Biochemist: The target is a nuclear transport factor 2 family protein from Pseudomonadota: MSSEVSAVEKMLQVYFDGLYEGDTKKLGEAFHPASHLYAAAGDGKATDWPRGEWFKMVEGRPSGKAKGSARADRIVSIDFSGPTTAIAKVECQLPPRYFTDYLTLLKVDGRWQIISKTFHTVTKES

The starting design is a 66-residue minibinder: QRDRADLTPEERREARENARLAYRMIRYLLRNGALSRRKARRLIRRVRQLMRDGRNPASVLALLTH

Modelled complex:
């Protein structure tokens, strides 16, 4: 129990760091190759990004680190269904955007990895 | 910080690359039913306006995904 929680927390820290740094090597350590990202797009649609298409976006944009963005990462909860399956609710930010992620997790070949990221973005106007 | 007069050649190249990426991603989402035609047109207009203003459209890439 506690060693699995620690293993998931370690992987989530790699995710937070990779996202902030725009580092797709780190993101590739956290995200399973088959993973997808989803969000509501409006007009009854959902965005669907395979990991590989998302990596192109990450590599093509300025990172939070390059911009000096304020950082506030949080693990809100981790809920295990069994030895191979969990969901984590996390929060992070790239101001003026603030994110909540529901990350579904699988343990594959002894490693916890993100298999889906479903997220919501709040943008604060300034 | 920026209008077109202040961008380095490298910054201009990066802005153009980001515009091409944004258009490709908007078309990808539209083709796959993940973006309405109305929303796609609004996003394309925003990229075009940023490019006319000499600004990098990276902010539109960030809106397309987290």
């Amino acid at each position: 129990m506690s060693s699995e929680v620690s293993a998931v927390e370690k992987m989530l820290q790699v995710y937070f760091d990779g996202l902030y740094e725009g580092d797709t090597k780190k993101l590739g350590e956290a995200f399973h190759p088959a993973s997808h990202l989803y969000a509501a797009a409006g007009d009854g649609k959902a965005t669907d990004w395979p990991r590989g298409e998302w990596f192109k976006m990450v590599e093509g944009r300025p990172s939070g680190k390059a911009k000096g963005s304020a950082r506030a990462d949080r693990i809100v909860s981790i809920d295990f269904s069994g030895p191979t399956t969990a969901i984590a609710k996390v929060e992070c930010q790239l101001p003026p955007r603030y994110f909540t992620d529901y990350l579904t997790l699988l343990k594959v070949d002894g490693r916890w990895q993100i298999i889906s990221k479903t997220f919501h973005t709040v943008t604060k106007e300034s | 910080q920026r209008d077109r007069a202040d961008l380095t050649p490298e910054e201009r190249r990066e802005a153009r690359e980001n515009a091409r990426l944004a258009y490709r991603m908007i078309r990808y989402l539209l083709r796959n039913g993940a973006l309405s035609r109305r929303k796609a047109r609004r996003l394309i207009r925003r990229v075009r306006q940023l490019m006319r203003d000499g600004r990098n459209p990276a902010s539109v890439l960030a809106l397309l995904t987290h």

Where does it sit?

Structural biologist: Its first and third helices cover the target's Trp49 and Met57, and its tail reaches toward the target's Phe99 and Phe119. All structures and outcomes here come from computational prediction, with nothing measured at the bench.

Biochemist: Each mutation goes into the best binder so far, the template. What does H66D do?

Structural biologist: His66 packs against the target's Leu19, Phe99, Lys117 and Phe119 and hydrogen-bonds to Arg61, Asp101 and Lys117. Predicted binding is weaker. The mutant has no reliable pose, but a small carboxylate probably suits these largely nonpolar surroundings poorly.

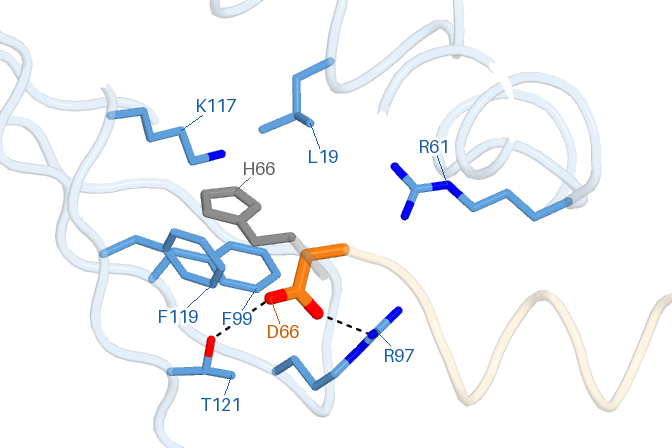
H66D near Leu19, Phe99 and Phe119, with the old side chain gray, the new one orange and target residues blue. Dashes in these pictures mark polar contacts in a single prediction; a bond that most other predictions lack is treated as absent in the text.

Biochemist: And L64D?

Structural biologist: Leu64 touches the target's Met57 and makes a backbone hydrogen bond to Trp49. The calculation disfavors the mutation and leaves the pose uncertain. Placing a charge against these hydrophobic residues may be costly.

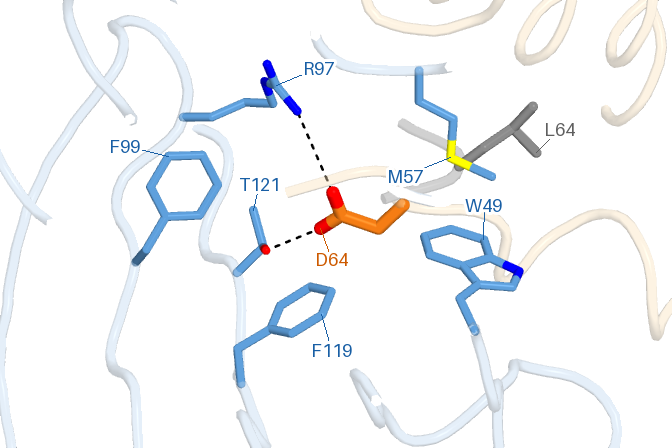
L64D beside target Trp49 and Met57.

Biochemist: What about L21A, in the first helix?

Structural biologist: Leu21 rests on the target's Met57 and Gly60. Alanine is inferior by the score. The binder cannot be placed with confidence, perhaps because a methyl group covers too little of that patch.

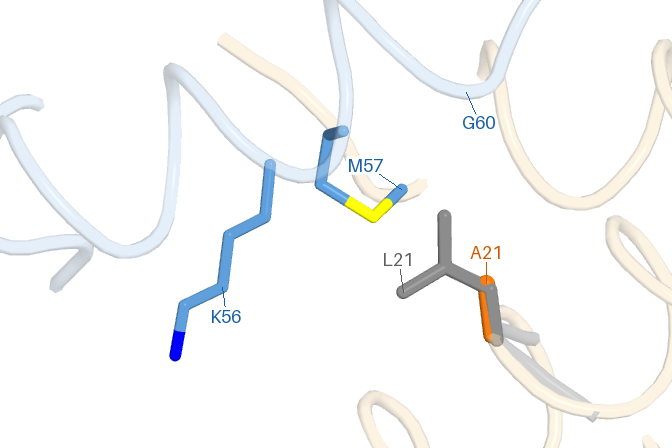
L21A, laid onto the template's pose, near target Met57 and Gly60.

Biochemist: How does Y28W+A34Y fare?

Structural biologist: Tyr28 lies against the target's Trp49, Pro50 and Glu53, and the binder's loop residue Ala34 against Thr47. Predicted binding is about the same. Trp28 keeps the same partners, while Tyr34 adds packing and a hydrogen bond to the target's Asp48, with no net benefit. Neither is kept.

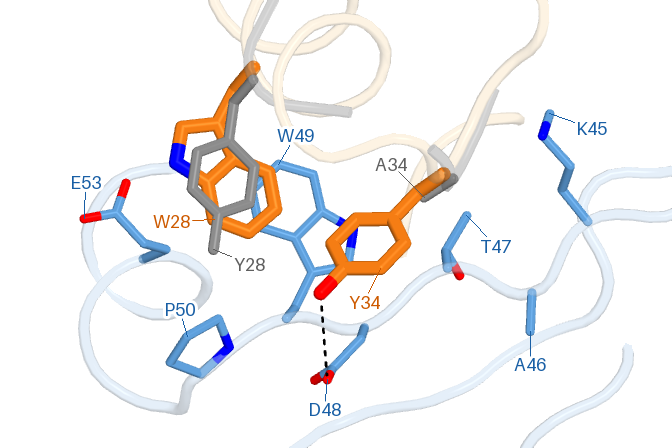
Y28W+A34Y along target Thr47, Asp48, Trp49 and Pro50.

Biochemist: And M25A+Y28F?

Structural biologist: Met25 contacts the target's Trp49 and Met57, a helical turn from the binder's Tyr28. The pair is about level by the score, so the template stays. Ala25 retains only Trp49 and Phe28 keeps the tyrosine's partners, suggesting that neither the long methionine nor the hydroxyl is essential.

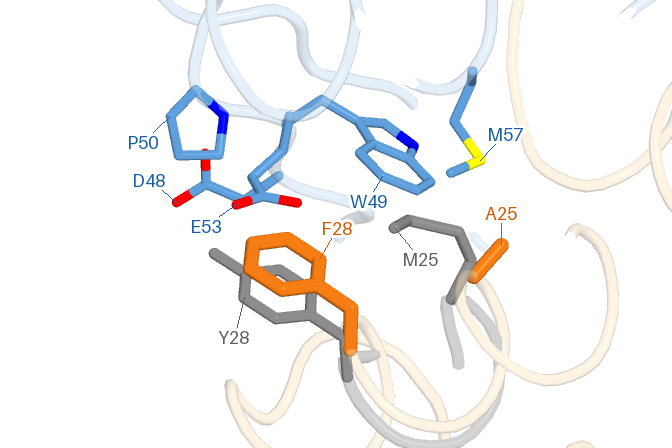
M25A+Y28F near target Trp49, Pro50 and Met57.

Biochemist: What happens with A62W?

Structural biologist: Ala62, in the third helix, makes a backbone hydrogen bond to the target's Arg97. Tryptophan is disfavored by the calculation. No dependable pose emerges; the ring may be too bulky here.

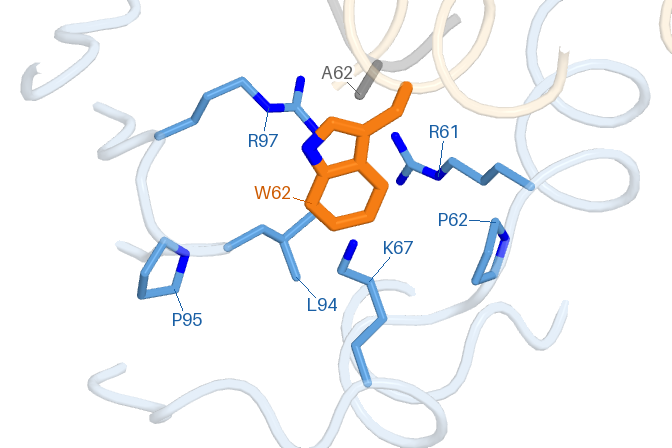
A62W near target Arg61, Leu94 and Arg97.

Biochemist: And R24D+S36H?

Structural biologist: Arg24 sits near the target's like-charged Lys56, and the loop's Ser36 hydrogen-bonds to the target's Asp43. This mutant is inferior by the score, and its placement is unclear. Losing the serine's bond could matter, but the two effects cannot be separated.

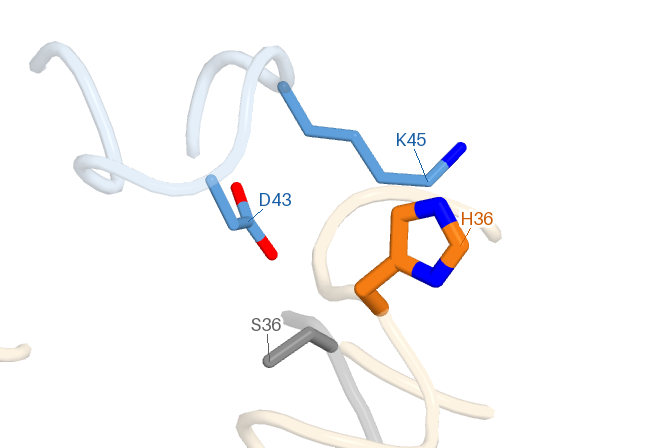
S36H beside target Asp43 and Lys45.

Biochemist: What of L21Q+Y28V?

Structural biologist: Leu21 covers the target's Met57 and Gly60, and Tyr28 the patch around its Pro50. Predicted binding weakens. Without a trustworthy pose, I can only suspect that polar glutamine and short valine erode the first helix's packing.

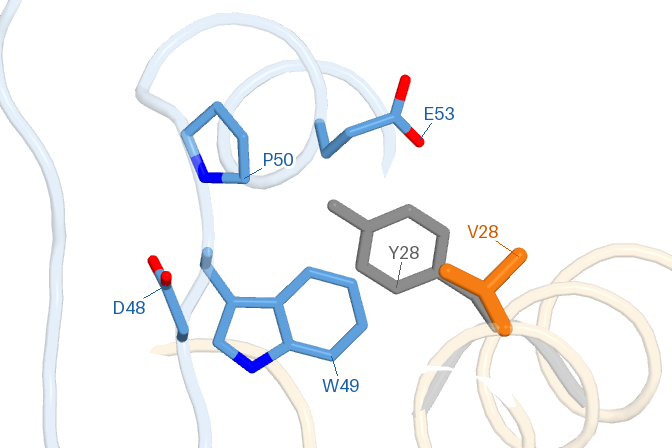
Y28V, laid onto the template's pose, near target Trp49, Pro50 and Glu53.

Biochemist: How about A34S+S59E?

Structural biologist: Ala34 touches the target's Thr47, while Ser59, in the binder's third helix, has no steady partner. The calculation favors this mutant, which becomes the template. Ser34 keeps Thr47 and hydrogen-bonds to the target backbone at Ala46 and Asp48; the binder's Asn32 also bonds to Asp48's backbone. Glu59 has no lasting contact, so serine seems the likelier cause, though it is not isolated.

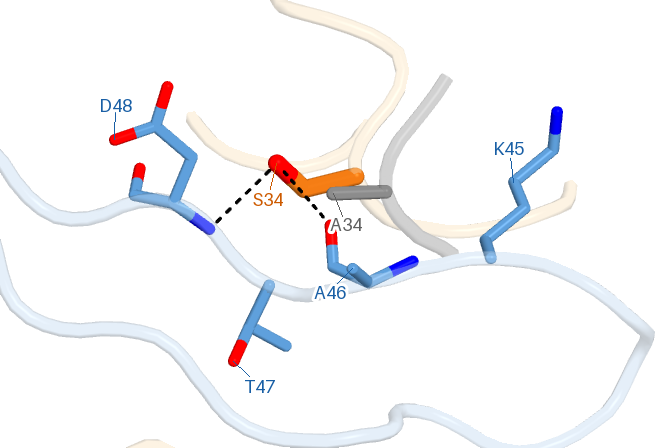
A34S beside target Ala46, Thr47 and Asp48.

Biochemist: And R24D+M25G?

Structural biologist: Arg24 now just grazes the target's Lys56, and Met25 packs against its Trp49 and Met57. Predicted binding is far stronger, and both mutations join the template. Asp24 has no steady contact, and Gly25 only skims the methionine's partners. In the binder's loop, Ser34 trades its Ala46 bond for packing on Asp48, and Ser36 gains a backbone hydrogen bond to the target's Asp43. Less positive charge near Lys56, or less bulk, may let the helix settle, but the contacts hardly explain so large a gain.

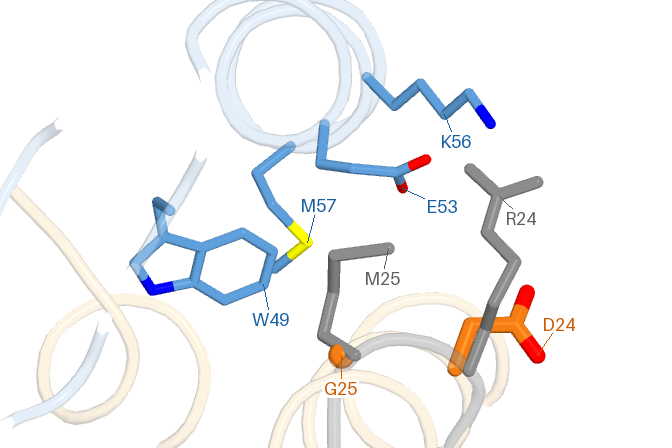
R24D+M25G near target Trp49, Lys56 and Met57.

Biochemist: What does S34H+T65E do?

Structural biologist: Ser34 holds the target's Thr47 and Asp48, and the tail's Thr65 nestles against its Trp49, Trp54 and Met57. The mutant is far inferior by the score. The pose changes: His34 moves to the target's Lys56, Glu59 and Gly60, and Glu65 forms a salt bridge with its Arg97. The original arrangement probably cannot accommodate one or both replacements.

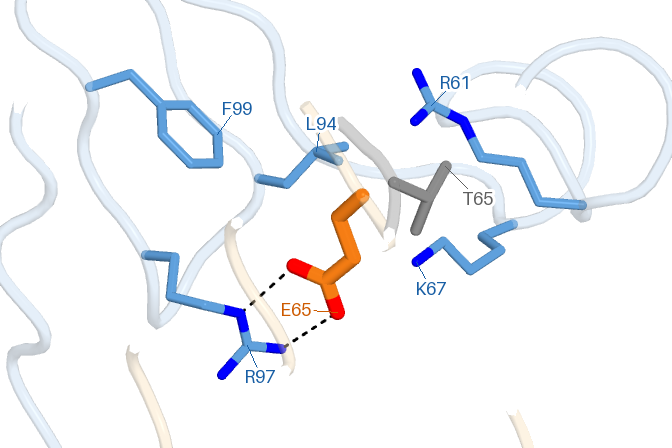
T65E near target Arg61, Leu94 and Arg97, with the old binder laid onto the new pose.

Biochemist: And N18Y+L64Y?

Structural biologist: Asn18, in the first helix, brushes the target's Gly60 and Pro62; Leu64 contacts its Met57 and Trp49. The pair is disfavored by the calculation. Tyr18 packs against the target's Arg61 and Pro62, while Tyr64 keeps the backbone bond but exchanges Met57 for Thr47. Leucine may fit better, though either tyrosine could be responsible.

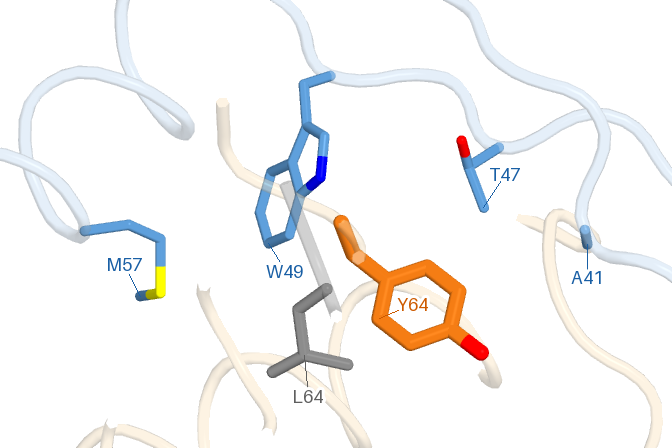
L64Y among target Thr47, Trp49 and Met57.

Biochemist: What about A58V?

Structural biologist: Ala58, in the third helix, has no steady contact in this template. Valine is superior by the score and is carried forward. It reaches the target's Pro62, and that nonpolar packing plausibly outweighs a backbone hydrogen bond lost between the binder's His66 and the target's Lys117.

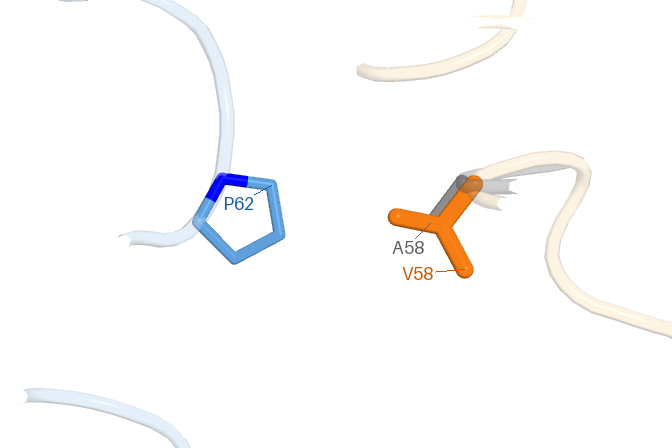
A58V beside target Pro62.

Biochemist: How does L21I+L63D fare?

Structural biologist: Leu21 spans the target's Met57, Gly60 and Arg61; Leu63, in the binder's third helix, has no regular partner. Predicted binding is much weaker. Ile21 keeps only Met57, Asp63 grazes the target's Arg97 and Thr123, and the binder's Val58 slips from Pro62 to Gly60. Isoleucine's different branching may spoil the fit, with aspartate perhaps contributing.

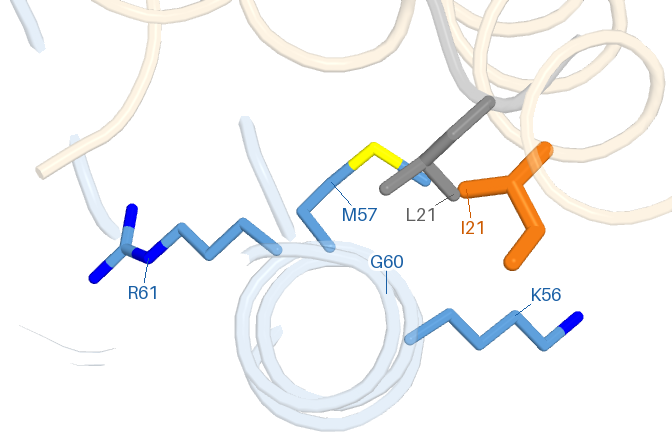
L21I near target Met57, Gly60 and Arg61.

Biochemist: And R16E+L63D?

Structural biologist: Neither Arg16, in the first helix, nor Leu63 steadily touches the target. The calculation disfavors the pair. Asp63 forms a salt bridge with the target's Arg97, Glu16 stays unengaged, and the binder's Leu61 loses the target's Arg61. The bridge may not repay the lost packing.

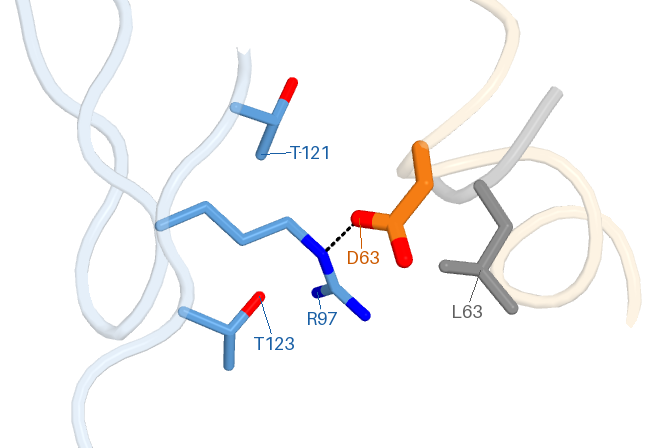
L63D near target Arg97, Thr121 and Thr123.

Biochemist: What about K39R+L63D?

Structural biologist: Lys39, in the second helix, bonds to the target's Ala41 backbone and leans on Asp43; Leu63 again has no partner. This mutant is inferior by the score. Arg39 keeps only the Ala41 bond, Asp63 pairs with the target's Arg97, and the first helix's packing rearranges. The shared aspartate is suspect, though it never appears alone.

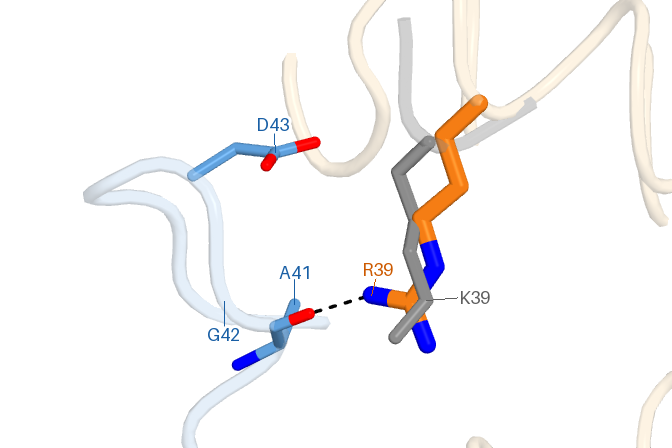
K39R beside target Ala41 and Asp43.

Biochemist: And S36T+T65S?

Structural biologist: Ser36 bonds to the target's Asp43, and Thr65 touches its Trp49, Trp54 and Met57. Predicted binding is weaker. Thr36 keeps the bond and adds the target's Lys45, while Ser65 gains a hydrogen bond to its Arg61 but loses Trp54 and Met57. The missing methyl group at 65 is a plausible cause.

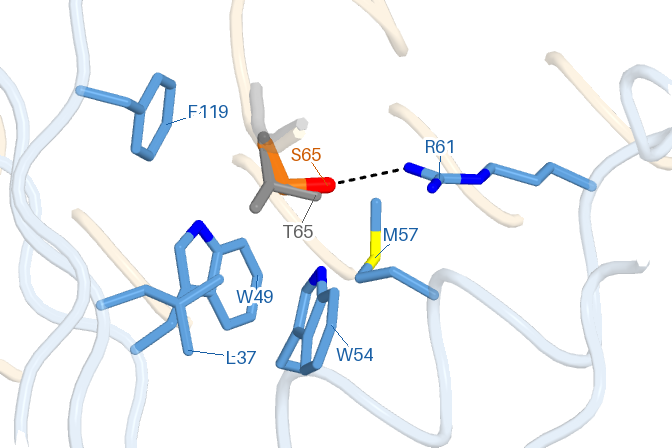
T65S among target Trp49, Trp54, Met57 and Arg61.

Biochemist: Which design is best overall?

Structural biologist: The one carrying R24D+M25G+A34S+A58V+S59E, with a confidently modelled interface and far stronger predicted binding than the start: QRDRADLTPEERREARENARLAYDGIRYLLRNGSLSRRKARRLIRRVRQLMRDGRNPVEVLALLTH

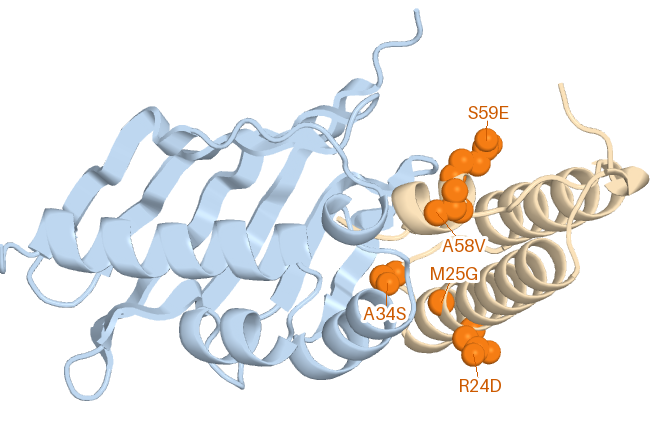
The final complex, with the target pale blue, the binder pale orange and side chains that differ from the start as orange spheres.

Biochemist: So what does this target want from a binder?

Structural biologist: The predictions favor nonpolar cover from the target's Trp49 to Pro62: leucine at binder positions 21 and 64, valine at 58, and probably an aromatic ring at 28 and threonine at 65. They favor histidine at 66, beside the target's Phe99 and Phe119, and seemingly small hydrogen-bonding residues at 34 and 36, facing its Asp48 and Asp43. Aspartate at 24 and glycine at 25 are favored as a pair. The predictions argue against aspartate at 64 or 66, and probably 63, against alanine at 21, and against tryptophan at 62. They also discourage giving up established packing for a new salt bridge or hydrogen bond.